# Editing a minibinder against the ferric uptake regulation protein

Our site is marked by an arginine, flanked by a glutamine and a threonine, on a helix that goes on to present a tyrosine and further arginines. It belongs to the ferric uptake regulation protein, which controls iron-responsive genes in bacteria.

Here is the target: MSNKRNTKQFQAIQSVFENAGRPLSIEEVELESLKILDSIGQRTIYRIVRRMQEEDEIVTVKVPGRADRYELSSRAAKHHHHFHCNECDRYFDIDGCPGGLDKLVPKGFVLTNHELVLSGICKSCK

And here is our starting minibinder, 83 residues long: MSREEVYARLTPELYDRFHSLAYNIMKDLEAGADPRETLRKYAGRVKDPEDRRLFFYFVLYFFVDADEPADLELIAAAREALQ

Co-folded model of the target and the binder:
């Protein structure tokens, strides 16, 4: 019983991430998964997401002051940043990196990492 | 409270807080903690009684799955807490 049901749930969640093309919250994964599945709880989604993380299929996108998002490792492998839409609360991938960040670093300091989140209004909410 | 009423009461801030508590519940249960004690532990961090009651509904409607055998004890515990 659980083996066949767990396989369907796992495949559904994989499909949700593949089709989304952006970081998703657990709530967003649930909503999209229920278009495919009769039922699923967020605890089960968490278990599957953690399994996918352990298998390097998905990564966590940290969001200051908000619940984590998740996206495919293949998308995260590009050095890209995120856009937050203030209207719909969705996160989107931004390709590329602004130049000149090393120039902002104090003299004698070494830049080893950065993260960038832009905020505004997405195309659908404009 | 219906699922729709619970969802309407979940502000983004409150949802994020409940989400974090539910994640911690999941981690403790995976480590072998007792479902009833774990639910009590994390629900107890929600000091406002109305929010704590809403947290139990969040657990029942969004976190657990009645068709998942591993969730049944947690379901029972949350239902008892709402009695």

Every structure we discuss is predicted, and every verdict on binding is computed from those structures, with nothing measured. Each mutant is compared with the parent, the best design so far. We begin with a binder that has no reliable pose on the target.

## D16E

Lengthening the acidic side chain at binder position 16, in helix 2, makes no real difference in silico. Neither version docks convincingly, so we keep the parent.

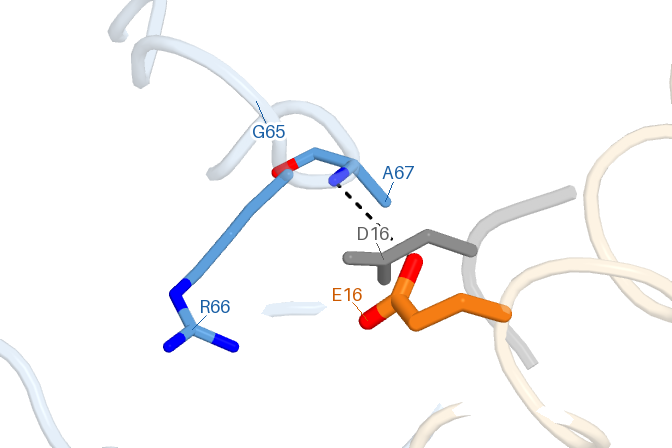
D16E near target Gly65, Arg66 and Ala67, with the old side chain gray, the new one orange and target residues blue. These views use one predicted model apiece and draw its polar contacts as dashes; some don't hold up in repeat predictions, and the text doesn't count them.

## D16E and A70S

Pair that edit with a serine in helix 5, and the modelled interaction is again about as strong. The pose remains uncertain, and the parent stays.

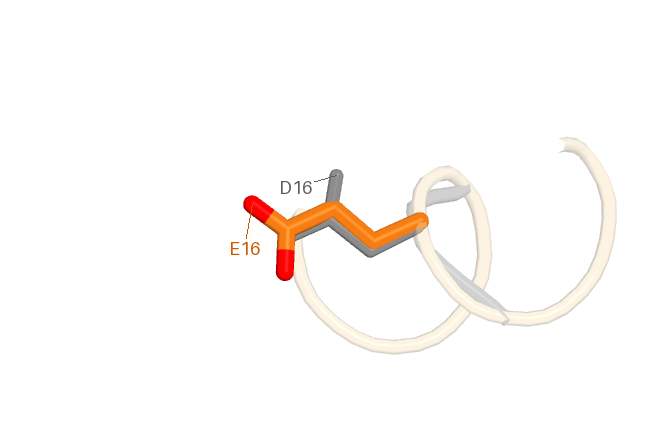
D16E, with no target residue near enough to draw.

## F63R and D71E

This mutant underperforms in silico. Helix 4 trades an aromatic ring for a positive charge and helix 5 gains a longer acid, but without a trustworthy pose we can blame neither. We drop both.

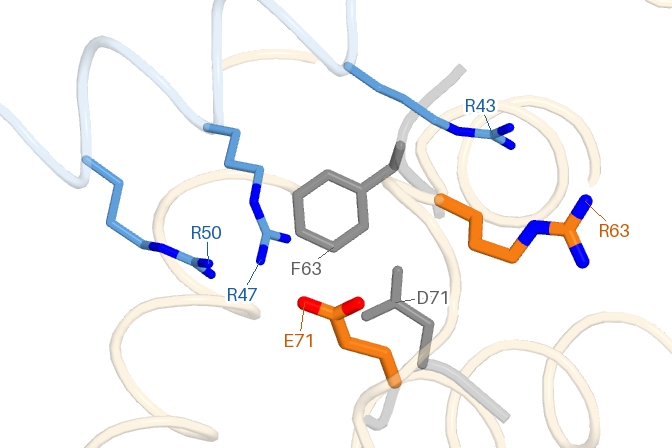
F63R and D71E with target Arg43, Arg47 and Arg50.

## L74K

Lysine in place of leucine in helix 5 is expected to hurt. Charging a hydrophobic position might disturb the binder's own packing, though we have no dependable contacts to consult. Leu74 stays.

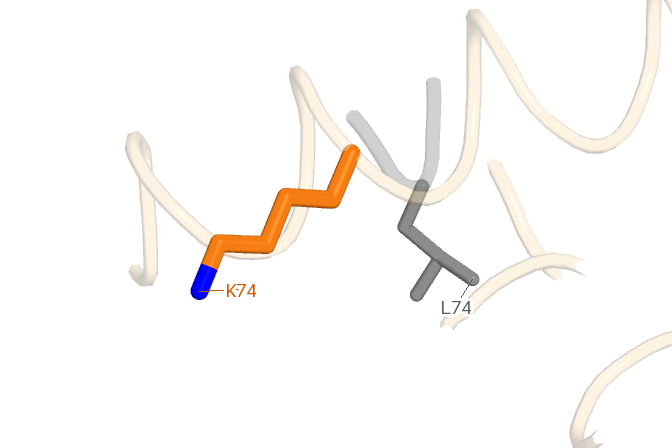
L74K, with no target residue in range.

## F62A and D65P

Together these edits are predicted to destabilize the complex, and we discard them. One strips a ring from helix 4, while the other stiffens the following loop and removes its carboxylate. The docking is too uncertain to say more.

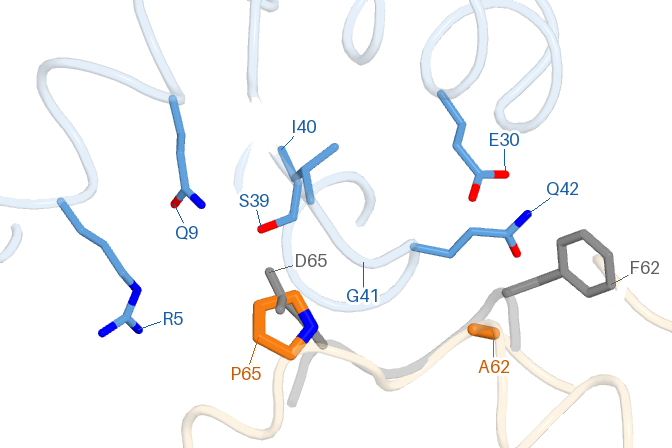
F62A and D65P near target Gln9, Ile40, Gly41 and Gln42.

## D16N and E68H

The modelled interaction gets weaker with this pair, so the parent stands. Helix 2 and the loop each lose an acid, which may suit an arginine-rich site poorly, but no firm pose backs that guess.

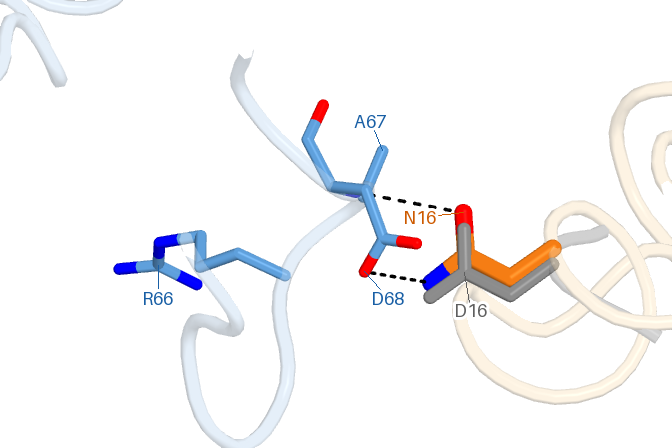
D16N beside target Arg66, Ala67 and Asp68.

## F58A and P69E

Removing a ring from helix 4 and a proline from the start of helix 5 gives a mutant that underperforms in silico. Its placement is unresolved, as is the cause, and we leave it behind.

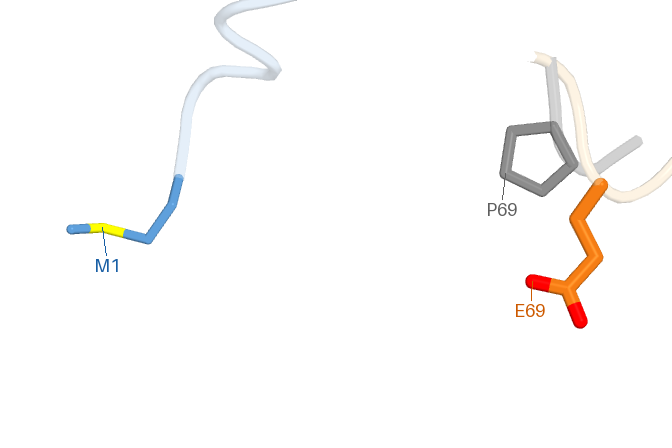
P69E near target Met1.

## Y23E

Glutamate for this helix 2 tyrosine is expected neither to help nor to hurt. Both versions lack a settled pose, and we keep Tyr23.

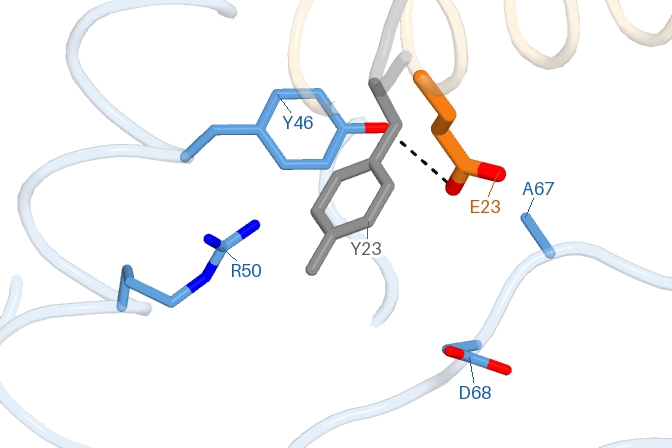
Y23E with target Tyr46, Arg50, Ala67 and Asp68.

## Y15T

Shrinking another helix 2 tyrosine to threonine leaves predicted stability about level, so Tyr15 remains. With the docking still uncertain, a tie says little about what the ring could do.

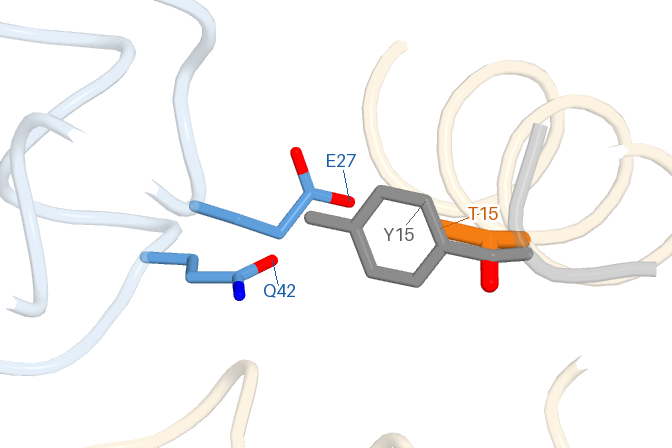
Y15T near target Glu27 and Gln42.

## F63A and D65S

These smaller side chains, in helix 4 and the loop, are expected to hurt. Again we have no reliable contacts to divide the cost between them, and neither is kept.

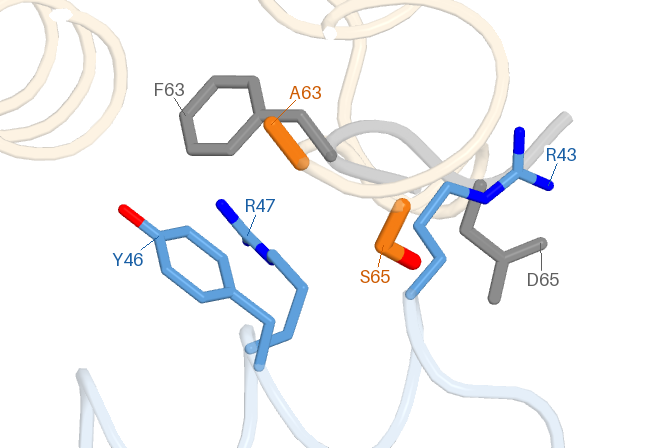
F63A and D65S with target Arg43, Tyr46 and Arg47.

## D16E and D51E

This mutant outperforms in silico and becomes our parent. We now have a pose to read: binder Glu16 just grazes target Arg66, and Glu51, in helix 4, makes no lasting contact with the target. Since D16E alone changed little, the gain seems to need D51E, by itself or in combination. Glutamate favors helices more than aspartate does, so the effect may be on the binder's shape.

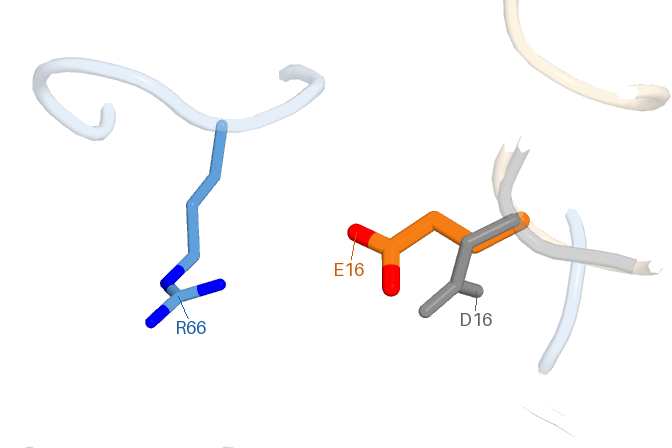
D16E beside target Arg66.

## F18I and V59I

Placing isoleucines in helices 2 and 4 is predicted to stabilize the complex, and both go forward. Neither position holds on to the target, before or after. Elsewhere, however, binder Asp65 now lies against target Ile40 and hydrogen bonds to Thr44 and the Gly41 backbone. Binder His19 loses its packing with target Ile26 and Tyr46, and the backbone of binder Ala70 releases target Arg43. We might infer that repacking within the binder reseats its loop, though we cannot credit either edit alone.

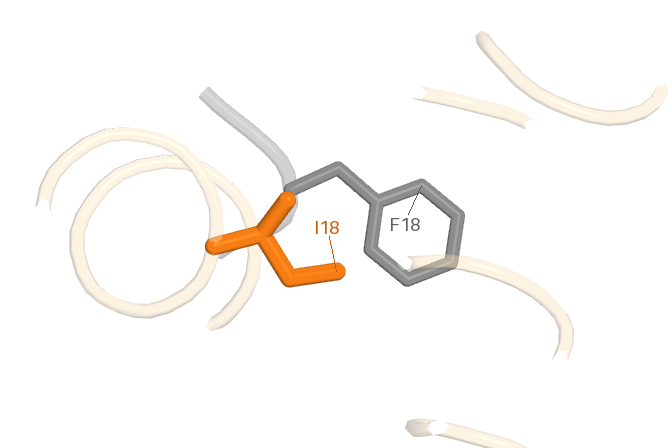
F18I, with no target residue close enough to show.

## Y7A and F63M

Here the modelled interaction gets much weaker. In the parent, Tyr7 in helix 1 hydrogen bonds to target Glu27, while Phe63 in helix 4 rests against target Arg43 and makes backbone hydrogen bonds with Gln42 and Arg43. The mutant has no credible pose. Alanine cannot supply the hydroxyl, and flexible methionine may poorly replace a flat ring against arginine. Either could be responsible, and we keep both aromatics.

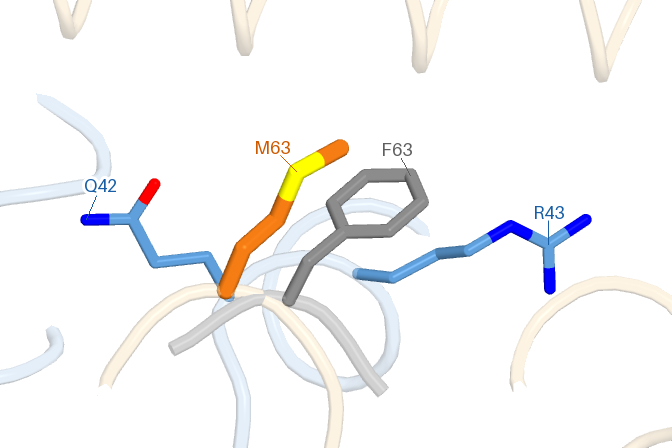
F63M with target Gln42 and Arg43.

## E16D

Returning position 16 to aspartate is predicted to destabilize the complex sharply. Yet look at the contacts. Binder Glu16 sits near the like charge of target Asp89, whereas Asp16 packs against target Arg66 and forms a salt bridge with it. The binder's His19 and Phe58 also gain packing, on target Tyr46 and Gln42 respectively. None of this explains the loss. The same two acids tied in the starting design, so the preference apparently depends on context. Glu16 stays.

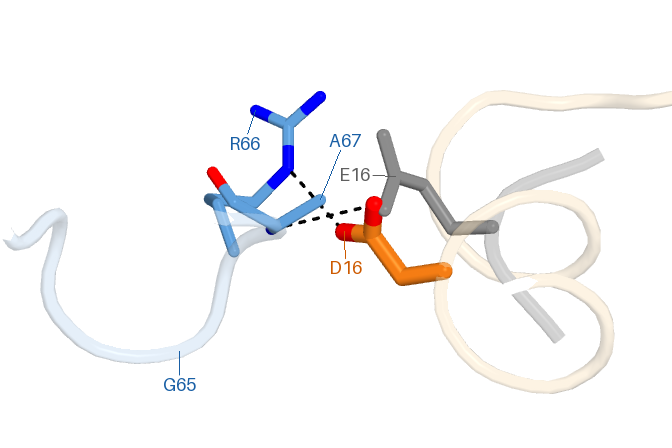
E16D beside target Gly65, Arg66 and Ala67.

## M26Y

Tyrosine at this helix 2 position is expected to help, and we adopt it. The methionine packs against target Tyr46, and the new ring reaches both Tyr46 and Arg47. A broad aromatic face can lie along another ring or an arginine, which plausibly accounts for the gain. Binder Leu29 and the Ala70 backbone also engage target Arg43, and binder Lys27 is no longer close to the like charge of target Arg50. In exchange, binder Asp65 lets go of target Ile40 and Gly41.

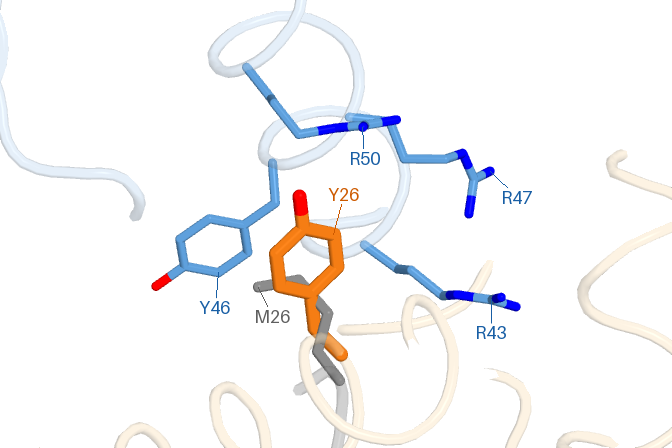
M26Y with target Arg43, Tyr46, Arg47 and Arg50.

## E30D and A70G

This pair performs about as well as the parent in silico. Either acid at binder position 30, in helix 2, forms a salt bridge with target Arg50. In helix 5, Ala70's backbone hydrogen bond to target Arg43 fades to a glancing touch with glycine. Meanwhile, binder Asp67 picks up target Arg5 and Gln9, and binder Glu68 packs against Arg43. Gains and losses may cancel, and we retain the parent.

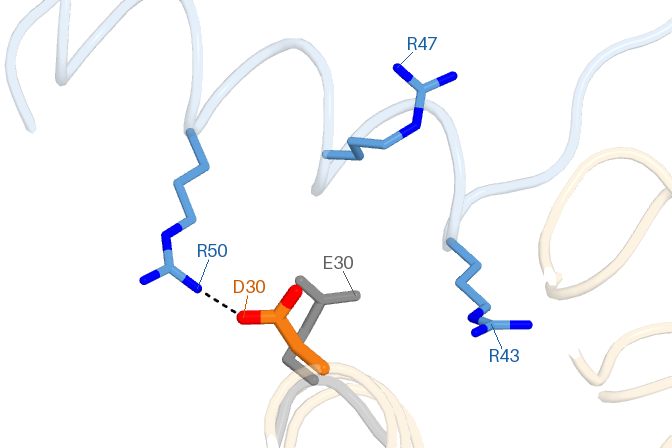
E30D with target Arg43, Arg47 and Arg50.

## R3I and F62L

These edits leave the modelled interaction roughly unchanged, and neither is carried forward. In helix 1, isoleucine gives up Arg3's salt bridge with target Glu30. In helix 4, leucine keeps Phe62's backbone hydrogen bond with target Gln42, packs against that residue and adds backbone bonding with Arg43. The whole pose shifts: binder Tyr15 leaves target Gln42 for Glu27, replacing Tyr7 there, binder His19 loses its hydrogen bond to target Tyr46, and binder Tyr23 finds target Asp68. This looks like an even exchange.

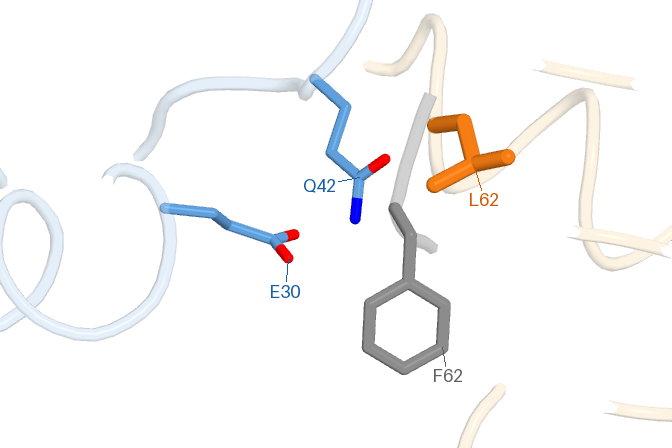
F62L near target Glu30 and Gln42.

## D71E

On its own, the longer acid in helix 5 outperforms in silico, and we keep it. Binder Asp71 forms a salt bridge with target Arg43. Glu71 preserves it, packs along that arginine and also bridges to Arg47, so the extra reach is a likely reason. Farther away, binder Arg3 gains target Leu34 and the Ile40 backbone, and binder Tyr7 switches from target Glu27 to Glu30. The binder loses Leu29's packing on Arg43 and Phe63's backbone bond with Gln42.

Recall that D71E underperformed alongside F63R. That could reflect its partner or the earlier background.

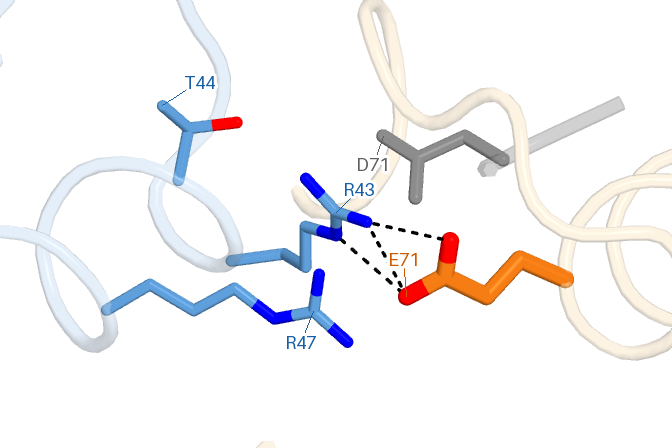
D71E with target Arg43, Thr44 and Arg47.

## What this target wants

The best design carries D16E, F18I, M26Y, D51E, V59I and D71E: MSREEVYARLTPELYERIHSLAYNIYKDLEAGADPRETLRKYAGRVKDPEERRLFFYFILYFFVDADEPAELELIAAAREALQ

It far outperforms the start in silico, and its interface is predicted with confidence.

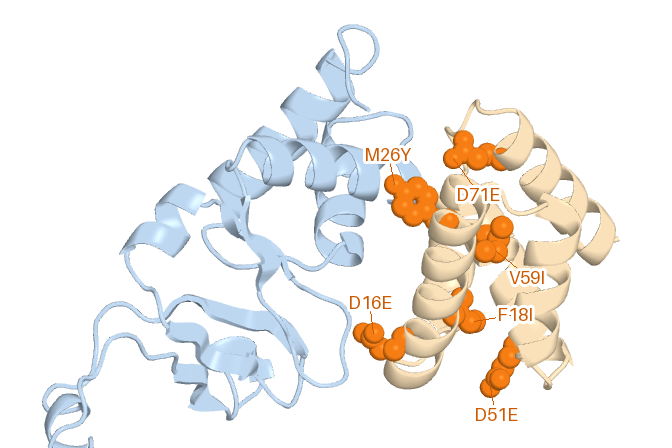
The final complex, with the target pale blue, the binder pale orange and side chains that differ from the start as orange spheres.

The predictions favor surrounding the target's arginines with acids and rings. Binder Asp67, Glu68 and Glu71 pair with target Arg43, the two glutamates also reach Arg47, and an acid of either length at binder position 30 meets Arg50. Binder Tyr26 lies against target Arg43, Tyr46 and Arg47 and hydrogen bonds to Arg50. The edits at positions 26 and 71 give our clearest evidence, because each was tested alone.

Beside that patch, the models favor binder Phe62 and Phe63 against target Arg43, with the backbone at 62 bonded to the target helix, and Asp65 hydrogen bonding to target Gln9, Gly41 and Thr44. Binder Tyr7, Tyr15 and His19 offer hydrogen bonds to target Gln42, and binder Arg3 answers target Glu30, though an edit pair removing it was tolerated.

What should we avoid? The predictions disfavor returning to aspartate at binder position 16 once the pose is established, and losing Tyr7 and Phe63 together. Every mutant that replaced Phe63 or Asp65 underperformed, though always with a second edit present. The predictions also favor keeping Ile18, Glu51 and Ile59 as a set, even though they make no steady contact with the target.